A tryptophan on a helix marks one side of this site on an SCP2 sterol-binding domain-containing protein from the Terrabacteria group. Nearby, leucines and a threonine offer packing surfaces among positively charged side chains.

Target sequence: MTKEELSAALEEAKARAKTDGSGNDVPDLVLRILTAASGTDTVRDALKDVKAGRALLRFTDIGRAIEFQAGAGELHAEMADVKGRGPKVDATSATWLGLLSGTIKPWLAFTRGMVIARAGLTELRWLQQVAERLQKAYAE

Starting minibinder: QDPGIKFIRKLASLWKQFKSGEISVRTAKKLAQEAFDEYKEEAKDEENPEENIKFMKFLKEAVFEGVDEDDN

Co-folded model of the target and the binder:
């Protein structure tokens, strides 16, 4: 995936977030962004010193989910069953788009109830770290 | 329930109460400080609580970012 492909997907996400951030196809766009990001050196470098972790990202307004893994210089994402085991993070499609596009700060999403973590504090701090690094990497 | 997750959910509750007009931002900040003090008591028995306490303090200070106390 090239940086141009990532930029195009992020621009689409930003546009969607500004008008209507909901829709049954939002997880597909999110997966497209994460897949494009996983192929960039900038993102891999941003995650090299992050401990590897995983969480199930659930899109609560539409009942879909993405298996998300990040750290040790790698990022992987794929569509998953909403009933998957382990740490989970719940948010609406609009919130996920805002986080991925950089229009919503991760700490505000957590503290203002836009994101609900069904995980321990260790997993939440890992997710916060990953989100911040990805948002920063996207700005480059 | 994890004390840090409980605290974060309390912040979200206070934010919603402020947005709905149930409480002023001044009251919400006072209650957030009280909740943070409770968190610190629950967290003091953890093995390495210092980094988590710093993180929760940051979140307490950030939740009302951009809200002027005179705006109520």
């Amino acid at each position: 995936m090239t940086k141009e492909e990532l930029s195009a997907a992020l621009e689409e996400a930003k546009a969607r977030a500004k008008t209507d951030g909901s829709g049954n196809d939002v997880p597909d766009l999110v997966l497209r962004i994460l897949t494009a990001a996983s192929g960039t050196d900038t993102v891999r470098d941003a995650l090299k010193d992050v401990k590897a972790g995983r969480a199930l990202l659930r899109f609560t307004d539409i009942g879909r989910a993405i298996e998300f893994q990040a750290g040790a210089g790698e990022l992987h994402a794929e569509m998953a069953d909403v009933k998957g085991r382990g740490p989970k993070v719940d948010a609406t499609s609009a919130t996920w788009l805002g986080l991925l596009s950089g229009t919503i700060k991760p700490w505000l999403a957590f503290t203002r109830g836009m994101v609900i973590a069904r995980a321990g504090l260790t997993e939440l701090r890992w997710l916060q770290q990953v989100a911040e690094r990805l948002q920063k990497a996207y700005a480059e | 329930q994890d004390p840090g997750i409980k605290f974060i959910r309390k912040l979200a509750s206070l934010w919603k109460q402020f947005k709905s007009g149930e409480i002023s931002v001044r009251t919400a900040k006072k209650l957030a400080q009280e909740a943070f003090d409770e968190y610190k008591e629950e967290a003091k028995d953890e093995e390495n609580p210092e980094e988590n306490i710093k993180f929760m303090k940051f979140l307490k200070e950030a939740v009302f970012e951009g809200v002027d106390e005179d705006d109520n």

Structures and binding changes alike come from computer prediction, with nothing measured at the bench. Every edit is to the 72-residue binder, and residues numbered above 100 belong to the target. Each variant is built on and compared with the baseline, the best design so far.

## Ile8Arg

Q: Ile8, in the binder's first helix, rests against the target's Leu124. What does Ile8Arg do?

A: It is predicted to weaken binding greatly, and no reliable pose emerges. A charged group probably suits this hydrophobic spot poorly.

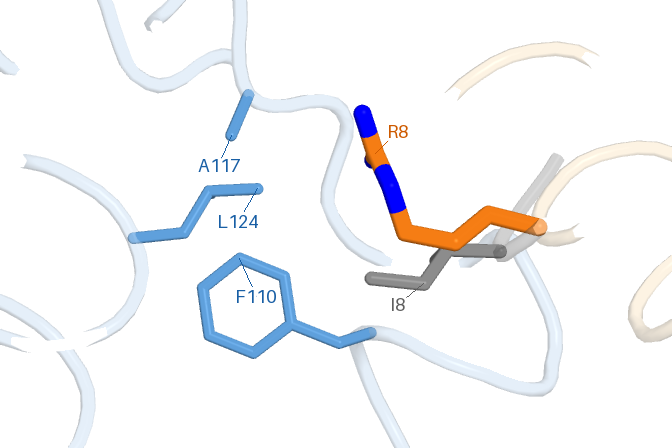
Ile8Arg, with the old side chain gray, the new one orange, and target residues Phe110, Ala117 and Leu124 blue. Only one of the repeated predictions is pictured each time, with dashes for its possible hydrogen bonds; some don't hold up in repeat predictions, and the text doesn't count them.

## Ile8Phe

Q: How does Ile8Phe, an aromatic ring at the same Leu124 contact, fare?

A: It ranks worse. The ring touches Leu124 and adds Phe110, but binder Leu11 loses Thr111, suggesting that the bulk disturbs neighboring packing.

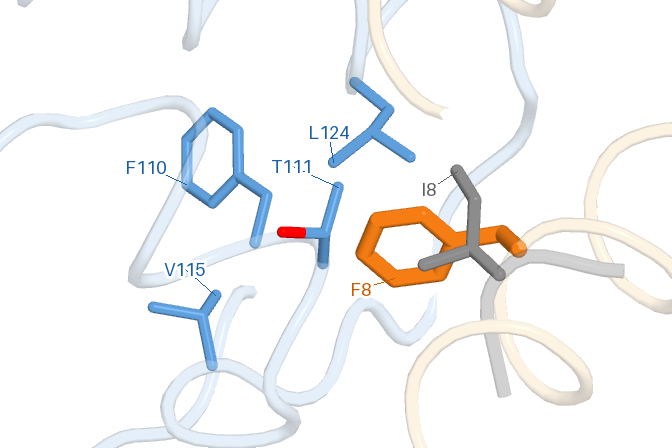
Ile8Phe beside target Phe110, Thr111 and Leu124.

## Phe64Glu

Q: Phe64, in the binder's third helix, only grazes Arg112. What follows from Phe64Glu?

A: The variant ranks far worse and cannot be placed with confidence. So faint a contact hardly explains this; the ring may support the binder's own fold.

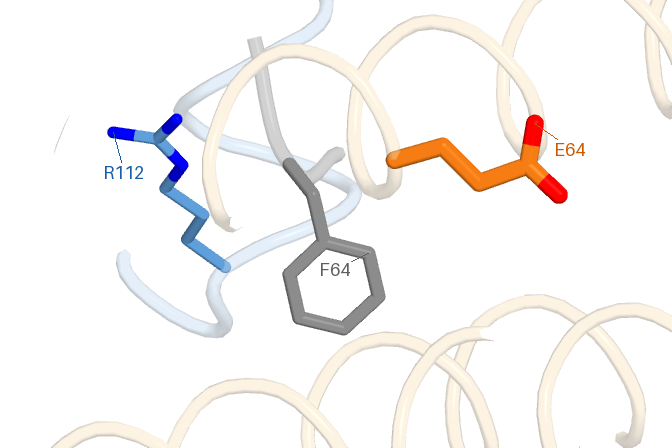
Phe64Glu overlaid on the earlier pose, near target Arg112.

## Ile8Val, Ala12Tyr and Leu59Val

Q: Ile8 meets Leu124, first-helix Ala12 touches Arg112 and shares a backbone hydrogen bond with Thr111, and third-helix Leu59 touches Thr111. What happens with Ile8Val, Ala12Tyr and Leu59Val together?

A: Binding is predicted to be much weaker, with no dependable pose. The valines may leave gaps, or tyrosine may crowd the target, but no single edit can be blamed.

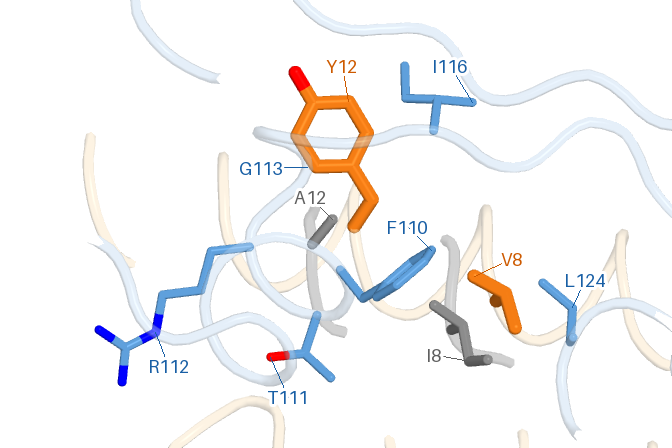
Ala12Tyr and Ile8Val near target Phe110, Thr111, Arg112 and Leu124.

## Asn52Tyr

Q: Asn52, in the third helix, lies against Leu121 and hydrogen-bonds to Arg125. How does Asn52Tyr compare?

A: It is predicted to bind worse. Tyrosine touches both residues but lacks the hydrogen bond, which likely accounts for the drop.

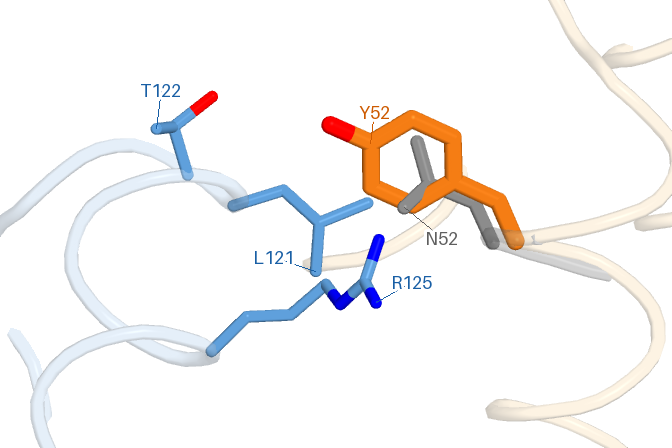
Asn52Tyr with target Leu121 and Arg125.

## Phe58Ile

Q: Third-helix Phe58 leans on the site's tryptophan, Trp107. What does Phe58Ile bring?

A: The variant ranks worse. Isoleucine still reaches Trp107, and binder Leu59 joins it, but an aromatic ring probably matches the broad indole better.

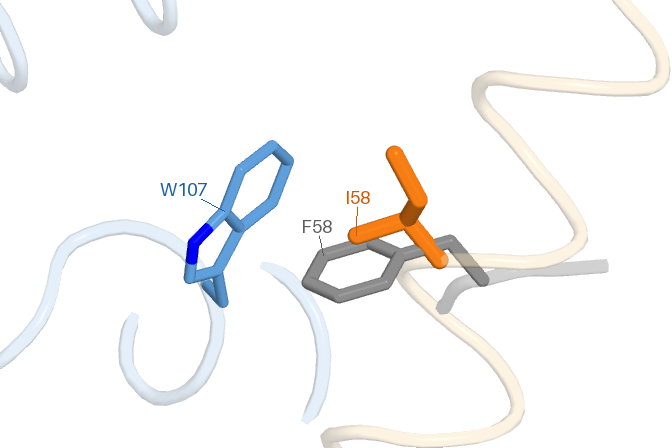
Phe58Ile beside target Trp107.

## Gly4Met

Q: Gly4, in the first helix, just brushes Leu121. What is the effect of Gly4Met?

A: It is predicted to weaken binding sharply, leaving the pose uncertain. Perhaps the helix passes too close to the target to fit a long side chain.

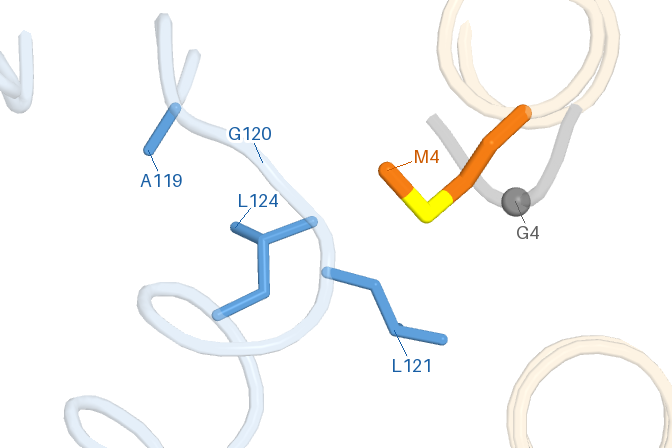
Gly4Met near target Gly120, Leu121 and Leu124.

## Leu11Ile

Q: First-helix Leu11 sits against Thr111. Does switching to its isomer, Leu11Ile, matter?

A: Yes, it ranks worse. The Thr111 contact persists, so the contacts offer no explanation.

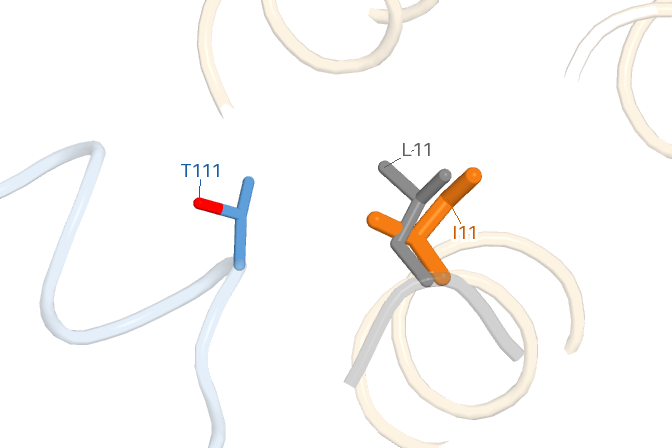
Leu11Ile beside target Thr111.

## Leu59Met

Q: Leu59 meets Thr111 from the third helix. How does Leu59Met fare?

A: It is predicted to strengthen binding and enters the baseline. Methionine keeps Thr111 and reaches Trp107 and Gln128, while binder Phe55 gains Leu121. The flexible, unbranched chain seems to fill the space between target helices.

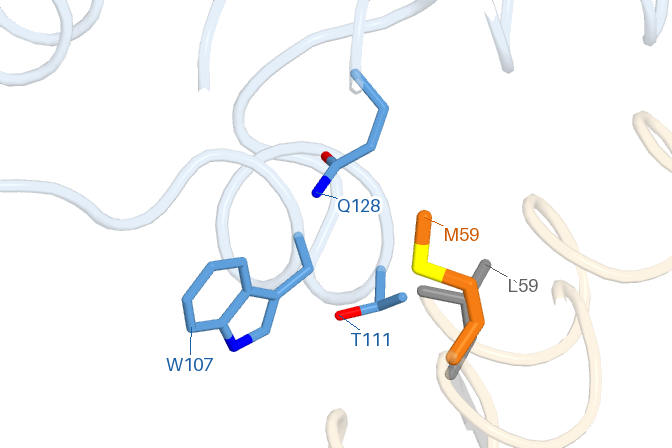
Leu59Met among target Trp107, Thr111 and Gln128.

## Val63Ala

Q: Third-helix Val63 touches Thr111, and its backbone hydrogen-bonds to Arg112. What does Val63Ala do?

A: The variant is predicted to bind worse. Both interactions survive, but binder Ile8 leaves Leu124, and both Ile8 and Met59 now touch Phe110. The smaller side chain may let the binder settle less favorably.

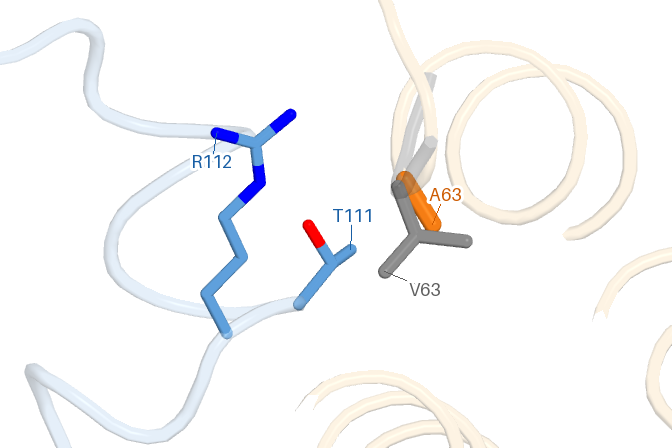
Val63Ala with target Thr111 and Arg112.

## Ala12Asn

Q: Ala12 rests on Arg112 and bonds to Thr111, backbone to backbone. What comes of Ala12Asn?

A: It ranks better and is carried forward. Asparagine keeps that bond, trades Arg112 for Gly113, and adds hydrogen bonds to the backbone of Phe110 and Thr111. Its amide likely satisfies exposed carbonyls where the target helix ends.

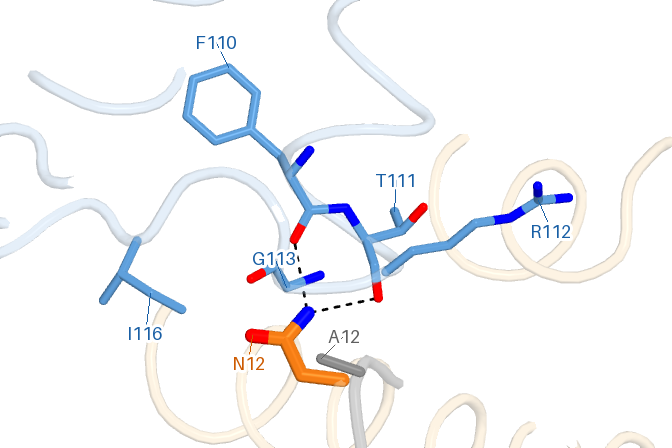
Ala12Asn beside target Phe110, Thr111 and Gly113.

## Ile5Met, Phe55Tyr and Val63Ala

Q: First-helix Ile5 touches Ala119, Gly120 and Leu124; third-helix Phe55 touches Leu121, Leu124, Arg125 and Gln128; Val63 meets Thr111 and Arg112. How do Ile5Met, Phe55Tyr and Val63Ala fare together?

A: They are predicted to weaken binding. Met5 lacks the Ala119 contact, Tyr55 hydrogen-bonds to Gln128 but loses Leu124, and binder Asp2 no longer rests on Leu121. Ala63 keeps valine's partners, though its earlier result makes it a suspect.

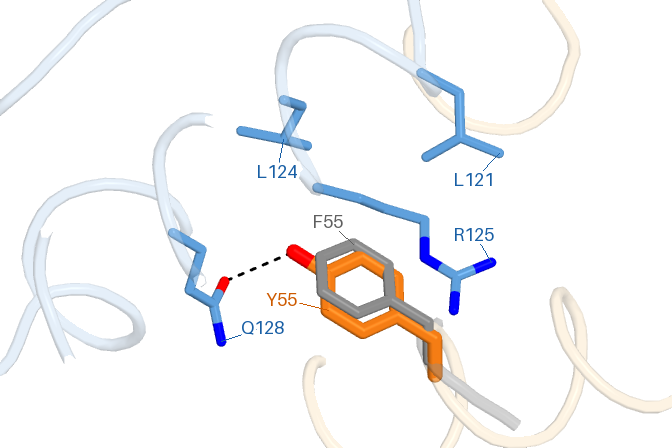
Phe55Tyr with target Leu121, Leu124, Arg125 and Gln128.

## Val63Ala with Asn12 present

Q: Val63 still meets Thr111 and Arg112. What does Val63Ala alone do on this baseline?

A: Again it ranks worse. Its partners are unchanged, and binder Met59 gains Phe110. Valine's extra bulk probably gives a snugger fit against Thr111.

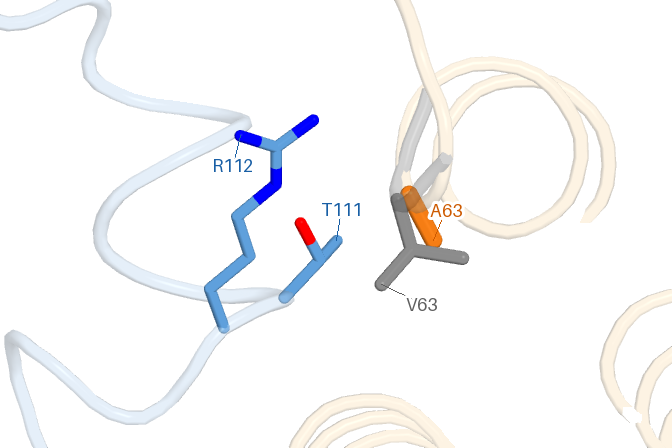
Val63Ala near target Thr111 and Arg112.

## Asn12Met

Q: Asn12 hydrogen-bonds to the backbone of Phe110 and Thr111 and touches Gly113. What about Asn12Met?

A: This variant ranks far worse, with no trustworthy pose. Methionine lacks the amide, but so does the original alanine, which gives a pose, so its length may also hurt.

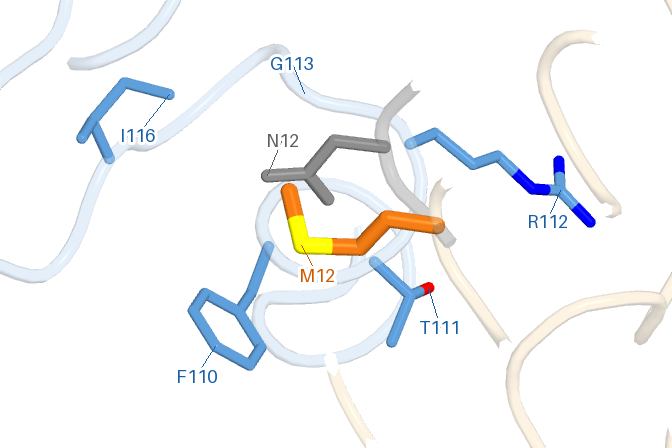
Asn12Met beside target Phe110, Thr111 and Gly113.

## Phe55Tyr

Q: Phe55 lies across Leu121, Leu124, Arg125 and Gln128. What does Phe55Tyr do by itself?

A: Predicted binding is essentially unchanged, and the baseline stays. Tyrosine keeps those partners and hydrogen-bonds to Gln128, while binder Ile5 gains Leu121. The new bond may only repay the cost of taking the hydroxyl out of water.

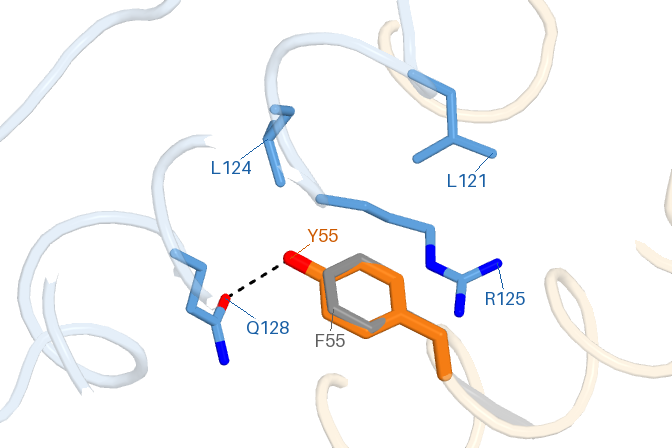
Phe55Tyr among target Leu121, Leu124, Arg125 and Gln128.

## Ile5Met, Phe55Tyr and Met56Leu

Q: Ile5 meets Ala119, Gly120 and Leu124, Phe55 lies along the helix bearing Gln128, and neighboring Met56 touches Leu121. What results from Ile5Met, Phe55Tyr and Met56Leu?

A: The variant is predicted to bind better and becomes the baseline. Met5 exchanges Ala119 for Leu121, Tyr55 keeps its packing and bonds to Gln128, and Leu56 holds Leu121, though Asp2 stops packing there. A better fit around Leu121 is plausible, but no edit can take sole credit.

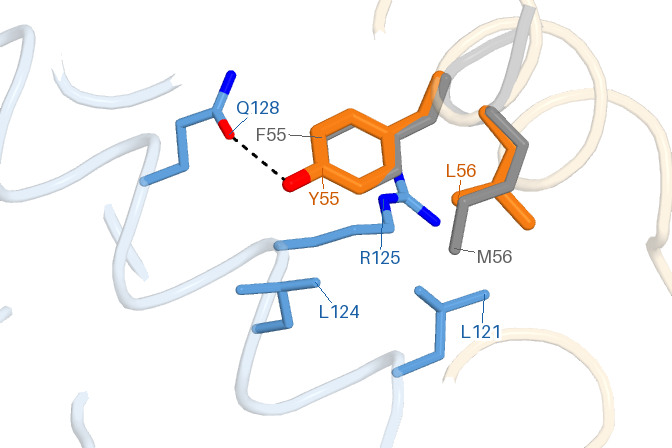
Phe55Tyr and Met56Leu with target Leu121, Leu124, Arg125 and Gln128.

## Met5Phe

Q: Met5 touches Gly120, Leu121 and Leu124. How does Met5Phe compare?

A: It is predicted to bind much worse. The ring gains Ala117 and Ala119 but leaves Leu121, and binder Met59 swaps Trp107 and Gln128 for Phe110. Rigid bulk here seems to shift packing across the interface.

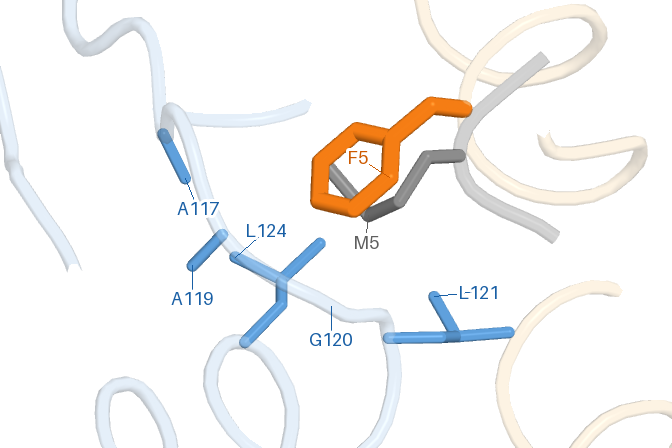
Met5Phe near target Ala117, Ala119, Gly120, Leu121 and Leu124.

## Glu65Phe

Q: Glu65, in a binder loop, forms a salt bridge with Lys105, a hydrogen bond to Trp107 and a backbone bond to Arg112. What does Glu65Phe do?

A: It ranks about level and is not kept. Only the backbone bond remains, suggesting that the side-chain interactions add little, perhaps because water competes for them.

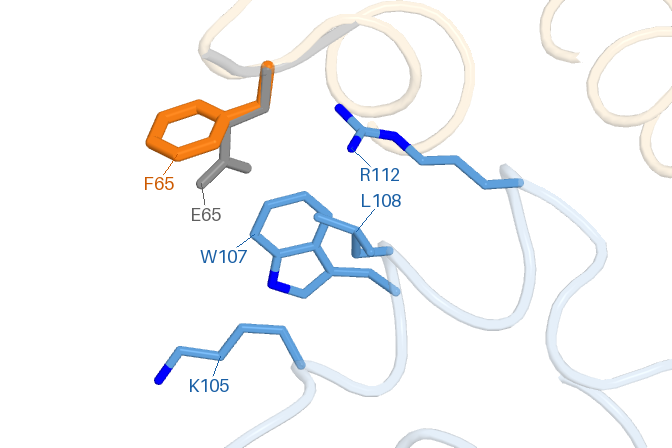
Glu65Phe with target Lys105, Trp107 and Arg112.

## What the target wants

The best design carries Ile5Met, Ala12Asn, Phe55Tyr, Met56Leu and Leu59Met. It ranks far better than the start, and its interface is predicted with confidence.

Final sequence: QDPGMKFIRKLNSLWKQFKSGEISVRTAKKLAQEAFDEYKEEAKDEENPEENIKYLKFMKEAVFEGVDEDDN

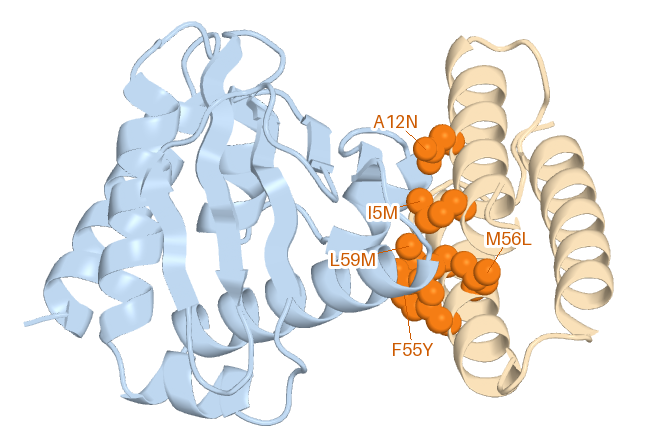
The final complex, with the target pale blue, the binder pale orange, and side chains that differ from the start as orange spheres.

The predictions favor closely fitted hydrophobic packing from the binder's first and third helices. On the Trp107 and Thr111 side, that means aromatic Phe58, flexible Met59, Leu11 and Val63. Around Leu121 and Leu124, it means Ile8 and either phenylalanine or tyrosine at 55, with Met5 and Leu56 supported only as a set with Tyr55.

Short amides are favored where hydrogen-bond partners lie close: Asn12 at the backbone of Phe110 and Thr111, and Asn52 at Arg125. Glu65's salt bridge appears dispensable.

The predictions argue against arginine at 8, phenylalanine at 5 or 8, and a long side chain such as methionine at 4 or 12. They also disfavor shrinking Val63 or replacing Phe64 with an acid, even though that ring scarcely meets the target.